The target was the DUF306 domain-containing protein from Cohaesibacter celericrescens.

Target sequence: MKLTFAACLLASNFVSGTSQAQSLPPEQIKSILKLTKANWVAYRNYNGQQLVYFTHLESWKCGLTTVQYGLNDQPLNNNWPLAKCDEKQPNQVTKERPYLAFPLGHVKSIKLKLTFIDQTDSEIVEFKAP

Starting binder: NMTKEEMKKELIELIGKFDEAIEEAMEAEEEAEDPADEKRIREIKEELWEAQNKVAVLLLKLQ

Structure prediction before any mutation:
């Protein structure tokens, strides 16, 4: 489906036409995050390390207040320090290293819980390492 | 010729591929020795974020 008939999106076309970053409404970001649960975490072995990426969450940080996680069936006692939302570039991943790094094979699984700007929580989602 | 549900699945997968491309670009930016190359890669990352955003908006409209 092409956006050429997005007449109901006249306001968004206005905003898109300015070429500046704009944050989507928080409820839309929440919907995007719920639709893309599979992307919240990515595992990658790189340079002899196991990396656990939070790139997707950093892209959508303007809709989040917290990211809690627990490794290997540990409690959700850890907090991923989200970069601050920048309304001028809301989707830009500004962290140089949007990942946790471990020895190969260290993380067997990670459980996450997101808190959205509206102060509601996601369900707990588990991501098993490949 | 795709159904609506097939299109949603493809867009979710495409968003994930943008995440991967951004991650690889960050690694390339870190390894760049020439500041001009570093700047060029940074500009590419910005375009990847913008494209990913447009895909996400389309995904919402298919809800």
């Amino acid at each position: 489906m092409k956006l050429t008939f997005a007449a109901c999106l006249l306001a968004s076309n206005f905003v898109s036409g300015t070429s500046q970053a704009q944050s989507l409404p928080p409820e839309q970001i929440k919907s995007i995050l719920k639709l893309t649960k599979a992307n919240w975490v990515a595992y990658r072995n790189y340079n002899g390390q196991q990396l656990v990426y939070f790139t997707h969450l950093e892209s959508w940080k303007c809709g989040l207040t917290t990211v809690q996680y627990g490794l290997n069936d540990q409690p959700l006692n850890n907090n991923w320090p989200l970069a601050k939302c920048d309304e001028k570039q809301p989707n830009q991943v500004t962290k140089e290293r949007p990942y946790l790094a471990f020895p190969l094979g260290h993380v067997k699984s990670i459980k996450l819980k997101l808190t959205f700007i509206d102060q509601t929580d996601s369900e707990i989602v588990e991501f098993k390492a490949p | 010729n795709m159904t609506k549900e097939e299109m949603k699945k493809e867009l979710i997968e495409l968003i994930g591929k943008f995440d991967e491309a951004i991650e690889e670009a960050m690694e390339a930016e870190e390894e760049a020795e020439d500041p001009a190359d570093e700047k060029r890669i940074r500009e590419i990352k910005e375009e990847l974020w913008e494209a990913q955003n447009k895909v996400a908006v389309l995904l919402l409209k298919l809800q």

All structures and binding outcomes described here were predicted by computation, and none was measured in an assay.

The first mutant was I22Y/E30K/E46Q. In the starting binder, our initial template, Glu30 on helix 1 formed a salt bridge with target Arg97, while Ile22 and Glu46 only grazed target Thr55 and Gln92, respectively. Predicted binding was essentially unchanged. Tyr22 lay against target Thr55 and Val93, hydrogen-bonding to the latter's backbone, and Gln46 made no lasting contact. Lys30 bonded to target Tyr99 but sat near the like charge of Arg97. Gains and losses may have cancelled, and the template was kept.

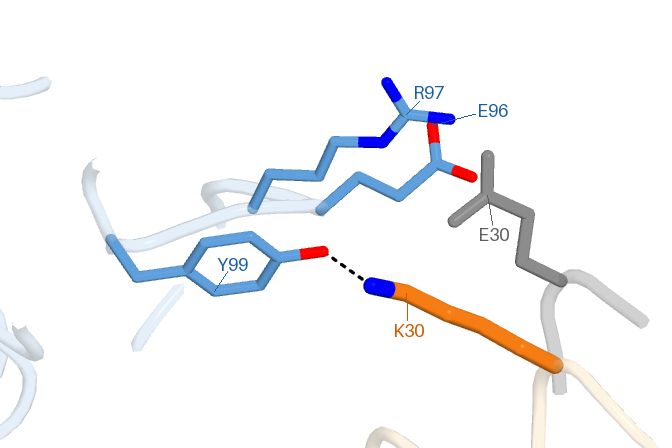
E30K, with the old side chain in gray, the new one in orange, and target Glu96, Arg97 and Tyr99 in blue. Dashes in these pictures mark polar contacts in a single prediction; the text counts only contacts that most of the models share.

L60R replaced a helix 2 leucine that rested on target Gln28, Ser31 and Ile32. The mutant's predicted affinity was far lower than the template's. Arginine reached the same residues, although binder Asn53 lost its hydrogen bond to target Asn91. With the local packing retained, the likeliest problem was a positive charge held against this patch.

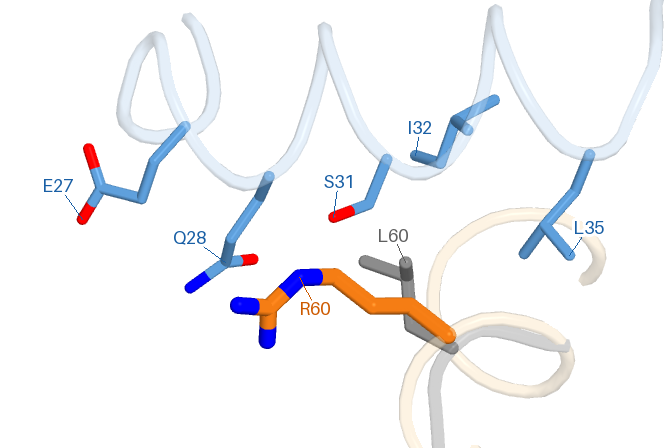
L60R beside target Gln28, Ser31, Ile32 and Leu35.

A56K changed a helix 2 alanine tucked against target Ile32 and Trp60. The modelled hold on the target became much looser. Lys56 touched Trp60 and hydrogen-bonded to target Ser59, but binder Asp19 lost its contacts with target His56. A long, charged side chain probably could not replace a methyl group here without disturbing its neighbours.

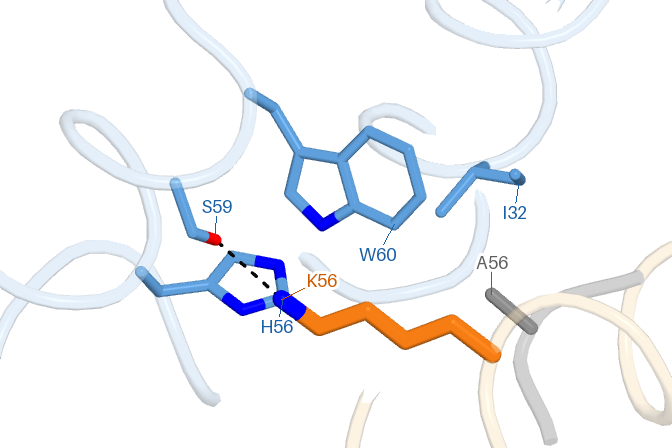
A56K among target Ile32, His56, Ser59 and Trp60.

E31A/N53R/A56L altered that alanine again, along with Glu31, which hydrogen-bonded to target Tyr46, and Asn53, which bonded to target Asn91. Computed binding was sharply reduced. Ala31 had no stable partner, Arg53 merely brushed target Trp60 and Asn91, and Leu56 met target Ile32, His56 and Trp60. Lost hydrogen bonds and crowding were both plausible causes, and this mutant could not separate them.

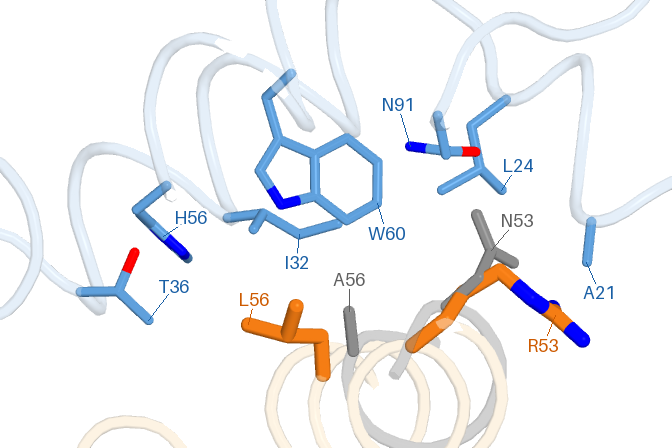
N53R and A56L with target Ile32, His56, Trp60 and Asn91.

A56F, made alone, put an aromatic ring where the alanine had met target Ile32 and Trp60. Predicted affinity was lower than the template's. Phe56 kept both partners and added target His56, but binder Asp19 no longer packed against that histidine, and binder Val57 came away from target Leu24. Since an uncharged replacement also cost something, size itself seemed to matter at position 56.

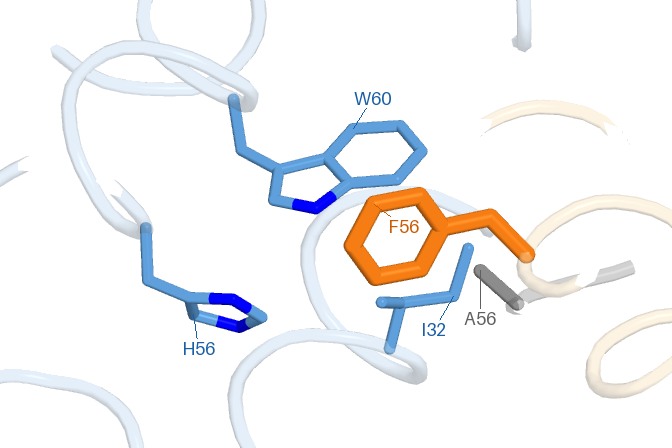
A56F next to target Ile32, His56 and Trp60.

N53V removed the helix 2 amide that both touched and hydrogen-bonded to target Asn91. The effect was a tighter modelled hold, and this mutant became the template. Val53 still lay against Asn91, without the bond. A surface hydrogen bond often gains little over those the same groups make with water, so a compact nonpolar side chain may simply have been cheaper to bury.

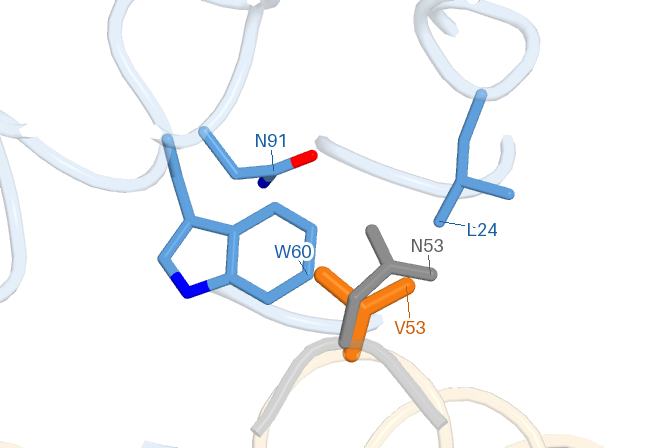
N53V with target Leu24, Trp60 and Asn91.

Next came E23R/E30R/A56L. Binder Glu23, on helix 1, had lain against target Tyr53 and bonded to Thr55, Glu30 had paired with target Arg97, and Ala56 had touched target Ile32 and Trp60. Binding was predicted to fall steeply. Arg23 kept the packing but lost the hydrogen bond, Arg30 turned to target Glu96, and Leu56 kept the alanine's partners. Bulk at position 56 was again a suspect, though either charge reversal could have contributed.

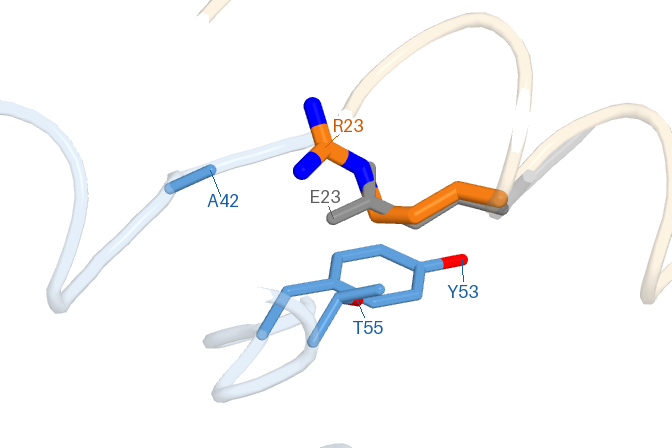
E23R near target Ala42, Tyr53 and Thr55.

L60K returned to the leucine lying across target Gln28, Ser31 and Ile32. Computed affinity was far below the template's. Lys60 retained only Gln28, giving up the hydrophobic contact with Ile32. Taken with the arginine result, this suggested that the site tolerated positive charge poorly, whether or not the packing survived.

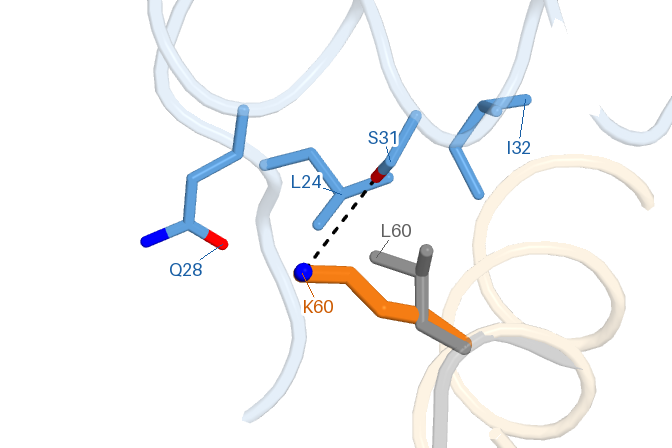
L60K with target Gln28, Ser31 and Ile32, the old binder superposed on the new pose.

I12A trimmed a helix 1 residue whose only steady contact in this template was a hydrogen bond from its backbone to target Asn39. The predicted hold was neither tighter nor looser, so isoleucine stayed. Ala12 made the same bond, which implied that the larger side chain had been adding little.

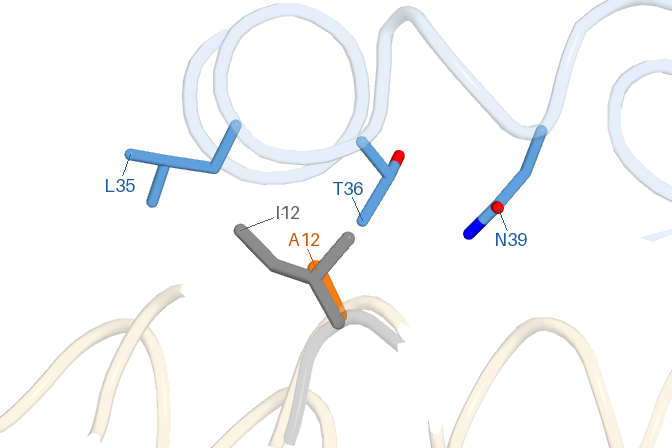
I12A beside target Leu35, Thr36 and Asn39.

L60T put a short polar residue in place of the leucine contacting target Gln28, Ser31 and Ile32. Predicted binding was reduced. Of those residues, Thr60 reached only Ile32, and a new contact between binder Val53 and target Trp60 did not compensate. Threonine was probably too short to span this face of the target helix.

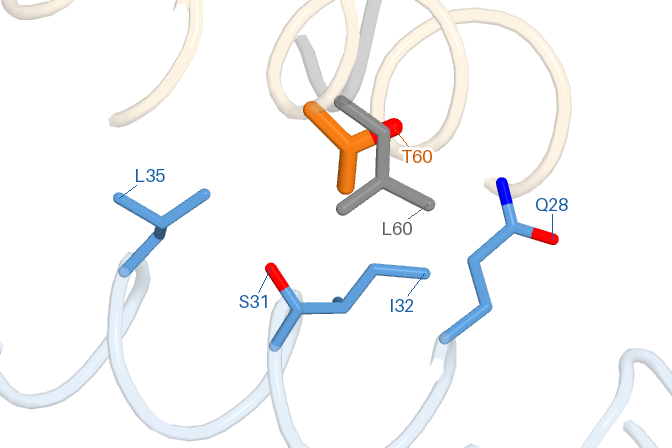
L60T facing target Gln28, Ser31, Ile32 and Leu35.

I12V/W49N changed the residue whose backbone bonded to target Asn39, together with a helix 2 tryptophan lying on the target loop at Asn91, Gln92 and Val93. Predicted affinity was higher than the template's, and both mutations were carried forward. Val12 kept the backbone bond, while Asn49 hydrogen-bonded to target Ser59, Gln92 and the backbone of Asn91. A small amide matching these polar groups was an appealing explanation, but neither mutation was tested alone.

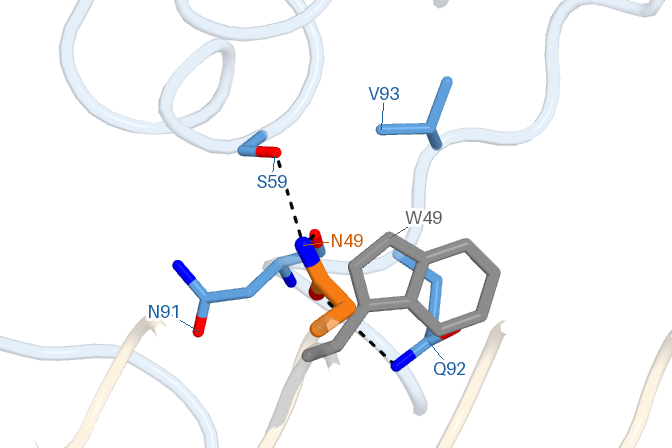
W49N with target Ser59, Asn91, Gln92 and Val93.

V12T exchanged a methyl for a hydroxyl on the valine whose backbone bonded to target Asn39. The modelled hold loosened. Thr12 lost that bond and only skimmed target Leu35 and Asn39. Isoleucine, alanine and valine had all supported the bond, so polarity looked a likelier cause than size.

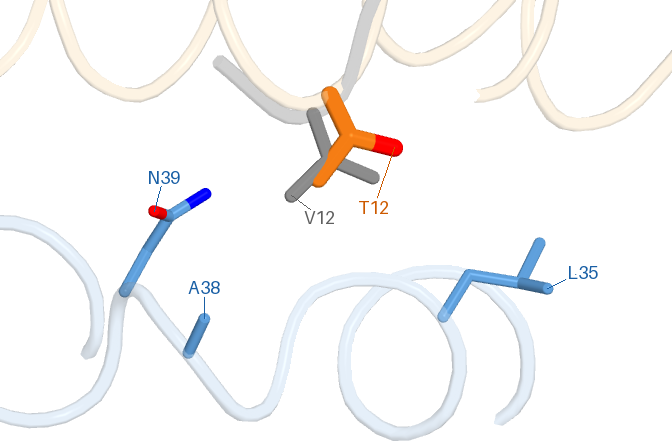
V12T near target Leu35, Ala38 and Asn39.

L60E introduced an acid where the leucine now touched target Gln28 and Ile32. Computed binding was about unchanged, and the template kept its leucine. Glu60 hydrogen-bonded to target Gln28 and Ser31 while also lying against Ile32 and Leu35. Those bonds may have repaid the cost of partly burying a carboxylate. The site thus appeared to accept a polar residue, given enough reach and no positive charge.

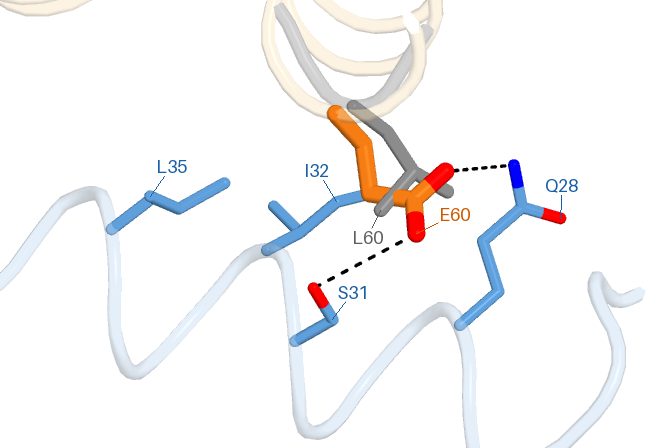
L60E with target Gln28, Ser31, Ile32 and Leu35, the old binder overlaid on the new pose.

D19K/E23L replaced two helix 1 acids: Asp19, hydrogen-bonded to target His56, and Glu23, which touched target Tyr53 and bonded to Thr55. The mutant's predicted affinity was lower. Lys19 scarcely reached target Asn39 and His56, and Leu23 lay against target Arg44 and Tyr53. Both hydrogen bonds were gone, as was that from binder Glu27 to target Tyr53. The thinner polar network probably explained the decline, though each mutation's share was unclear.

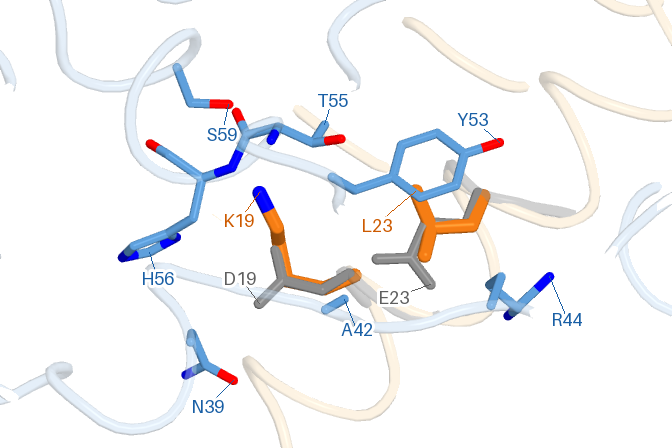
D19K and E23L with target Asn39, Arg44, Tyr53, Thr55 and His56, the old binder superposed on the new pose.

E23N changed only the glutamate contacting target Tyr53 and Thr55. The computed hold tightened, making this the new template. Asn23 preserved the packing against Tyr53 and the bond to Thr55, and binder Glu27 now packed against target Arg44. A neutral amide presumably supplied the hydrogen bond at a lower cost in shed water than the carboxylate had.

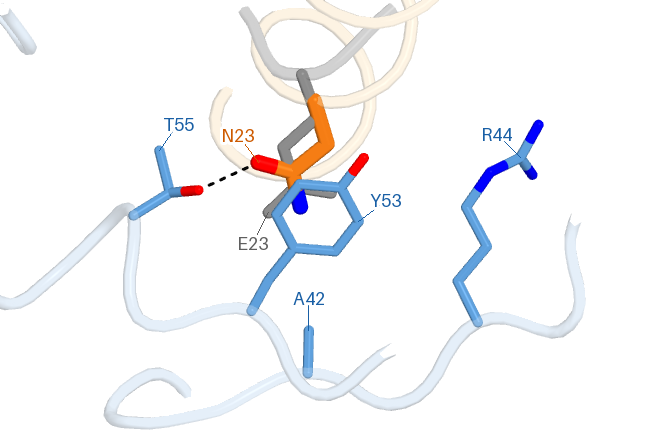
E23N beside target Ala42, Arg44, Tyr53 and Thr55.

D19N/I22F/E30L ran along helix 1, where Asp19 bonded to target His56, Ile22 touched target Thr55, and Glu30 formed its salt bridge with target Arg97. Predicted binding improved, and all three mutations entered the template. Asn19 kept the His56 bond, Phe22 covered target Val93 as well as Thr55, and Leu30 rested against Arg97. Added nonpolar contact and less buried charge may both have helped. No single mutation could be credited, but the salt bridge was dispensable in this combination.

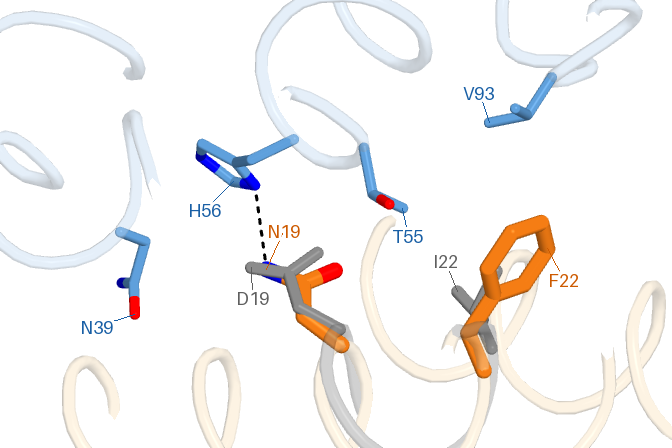
D19N and I22F with target Asn39, Thr55, His56 and Val93.

N23Q lengthened the amide side chain that touched target Tyr53 and bonded to Thr55. Predicted affinity was similar to the template's, and asparagine was retained. Gln23 kept both interactions and added packing against target Arg44 and Thr55, while binder Glu27 stopped packing against Arg44. The neutral hydrogen-bonding group seemed to matter more than its exact reach.

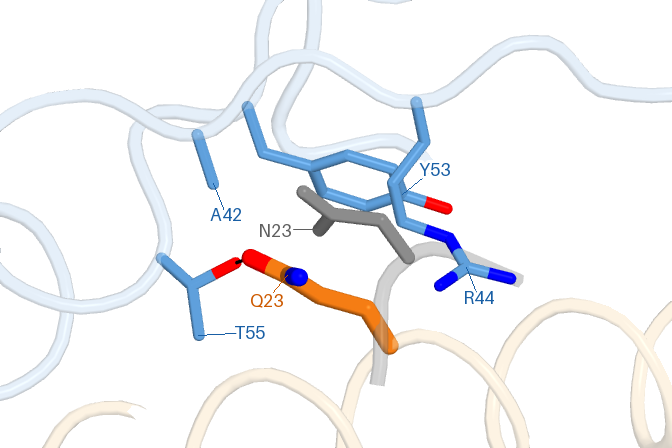
N23Q among target Ala42, Arg44, Tyr53 and Thr55.

The best design was therefore I12V/D19N/I22F/E23N/E30L/W49N/N53V. It was predicted to bind far better than the starting binder, and its interface was modelled with confidence.

Final binder: NMTKEEMKKELVELIGKFNEAFNEAMEAELEAEDPADEKRIREIKEELNEAQVKVAVLLLKLQ

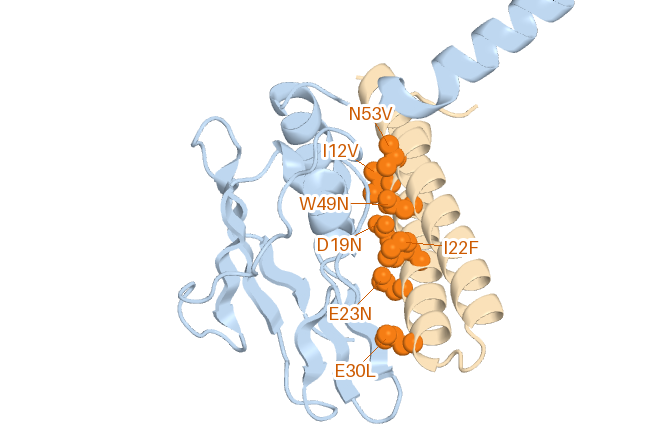
The final complex, with the target pale blue, the binder pale orange, and side chains that differ from the start as orange spheres.

Along binder helix 1, the predictions favored hydrogen bonds interspersed with nonpolar packing. Neutral amides at positions 19 and 23 engaged target His56 and Thr55, with asparagine or glutamine serving at 23, and a nonpolar residue at 12 preserved the backbone bond to target Asn39. Binder Phe22, Met26 and Leu30 covered the target loop from Val93 to Pro98, although Asn19, Phe22 and Leu30 were only assessed together. Acids remained at Glu24 and Glu27, paired with target Arg44, and at Glu31, bonded to target Tyr46.

On helix 2, the predictions favored a compact valine at 53 against target Trp60 and Asn91, and alanine at 56 against target Ile32 and Trp60. Asn49, introduced alongside Val12, supplied hydrogen bonds to target Ser59 and the Asn91 backbone. Position 60 did best with a side chain spanning target Gln28 and Ile32, either leucine or a hydrogen-bonding glutamate. The changes to avoid, by these predictions, were bulk at 56, positive charge or a short threonine at 60, threonine at 12, and combinations that sacrificed the hydrogen bonds to target Thr55 and His56.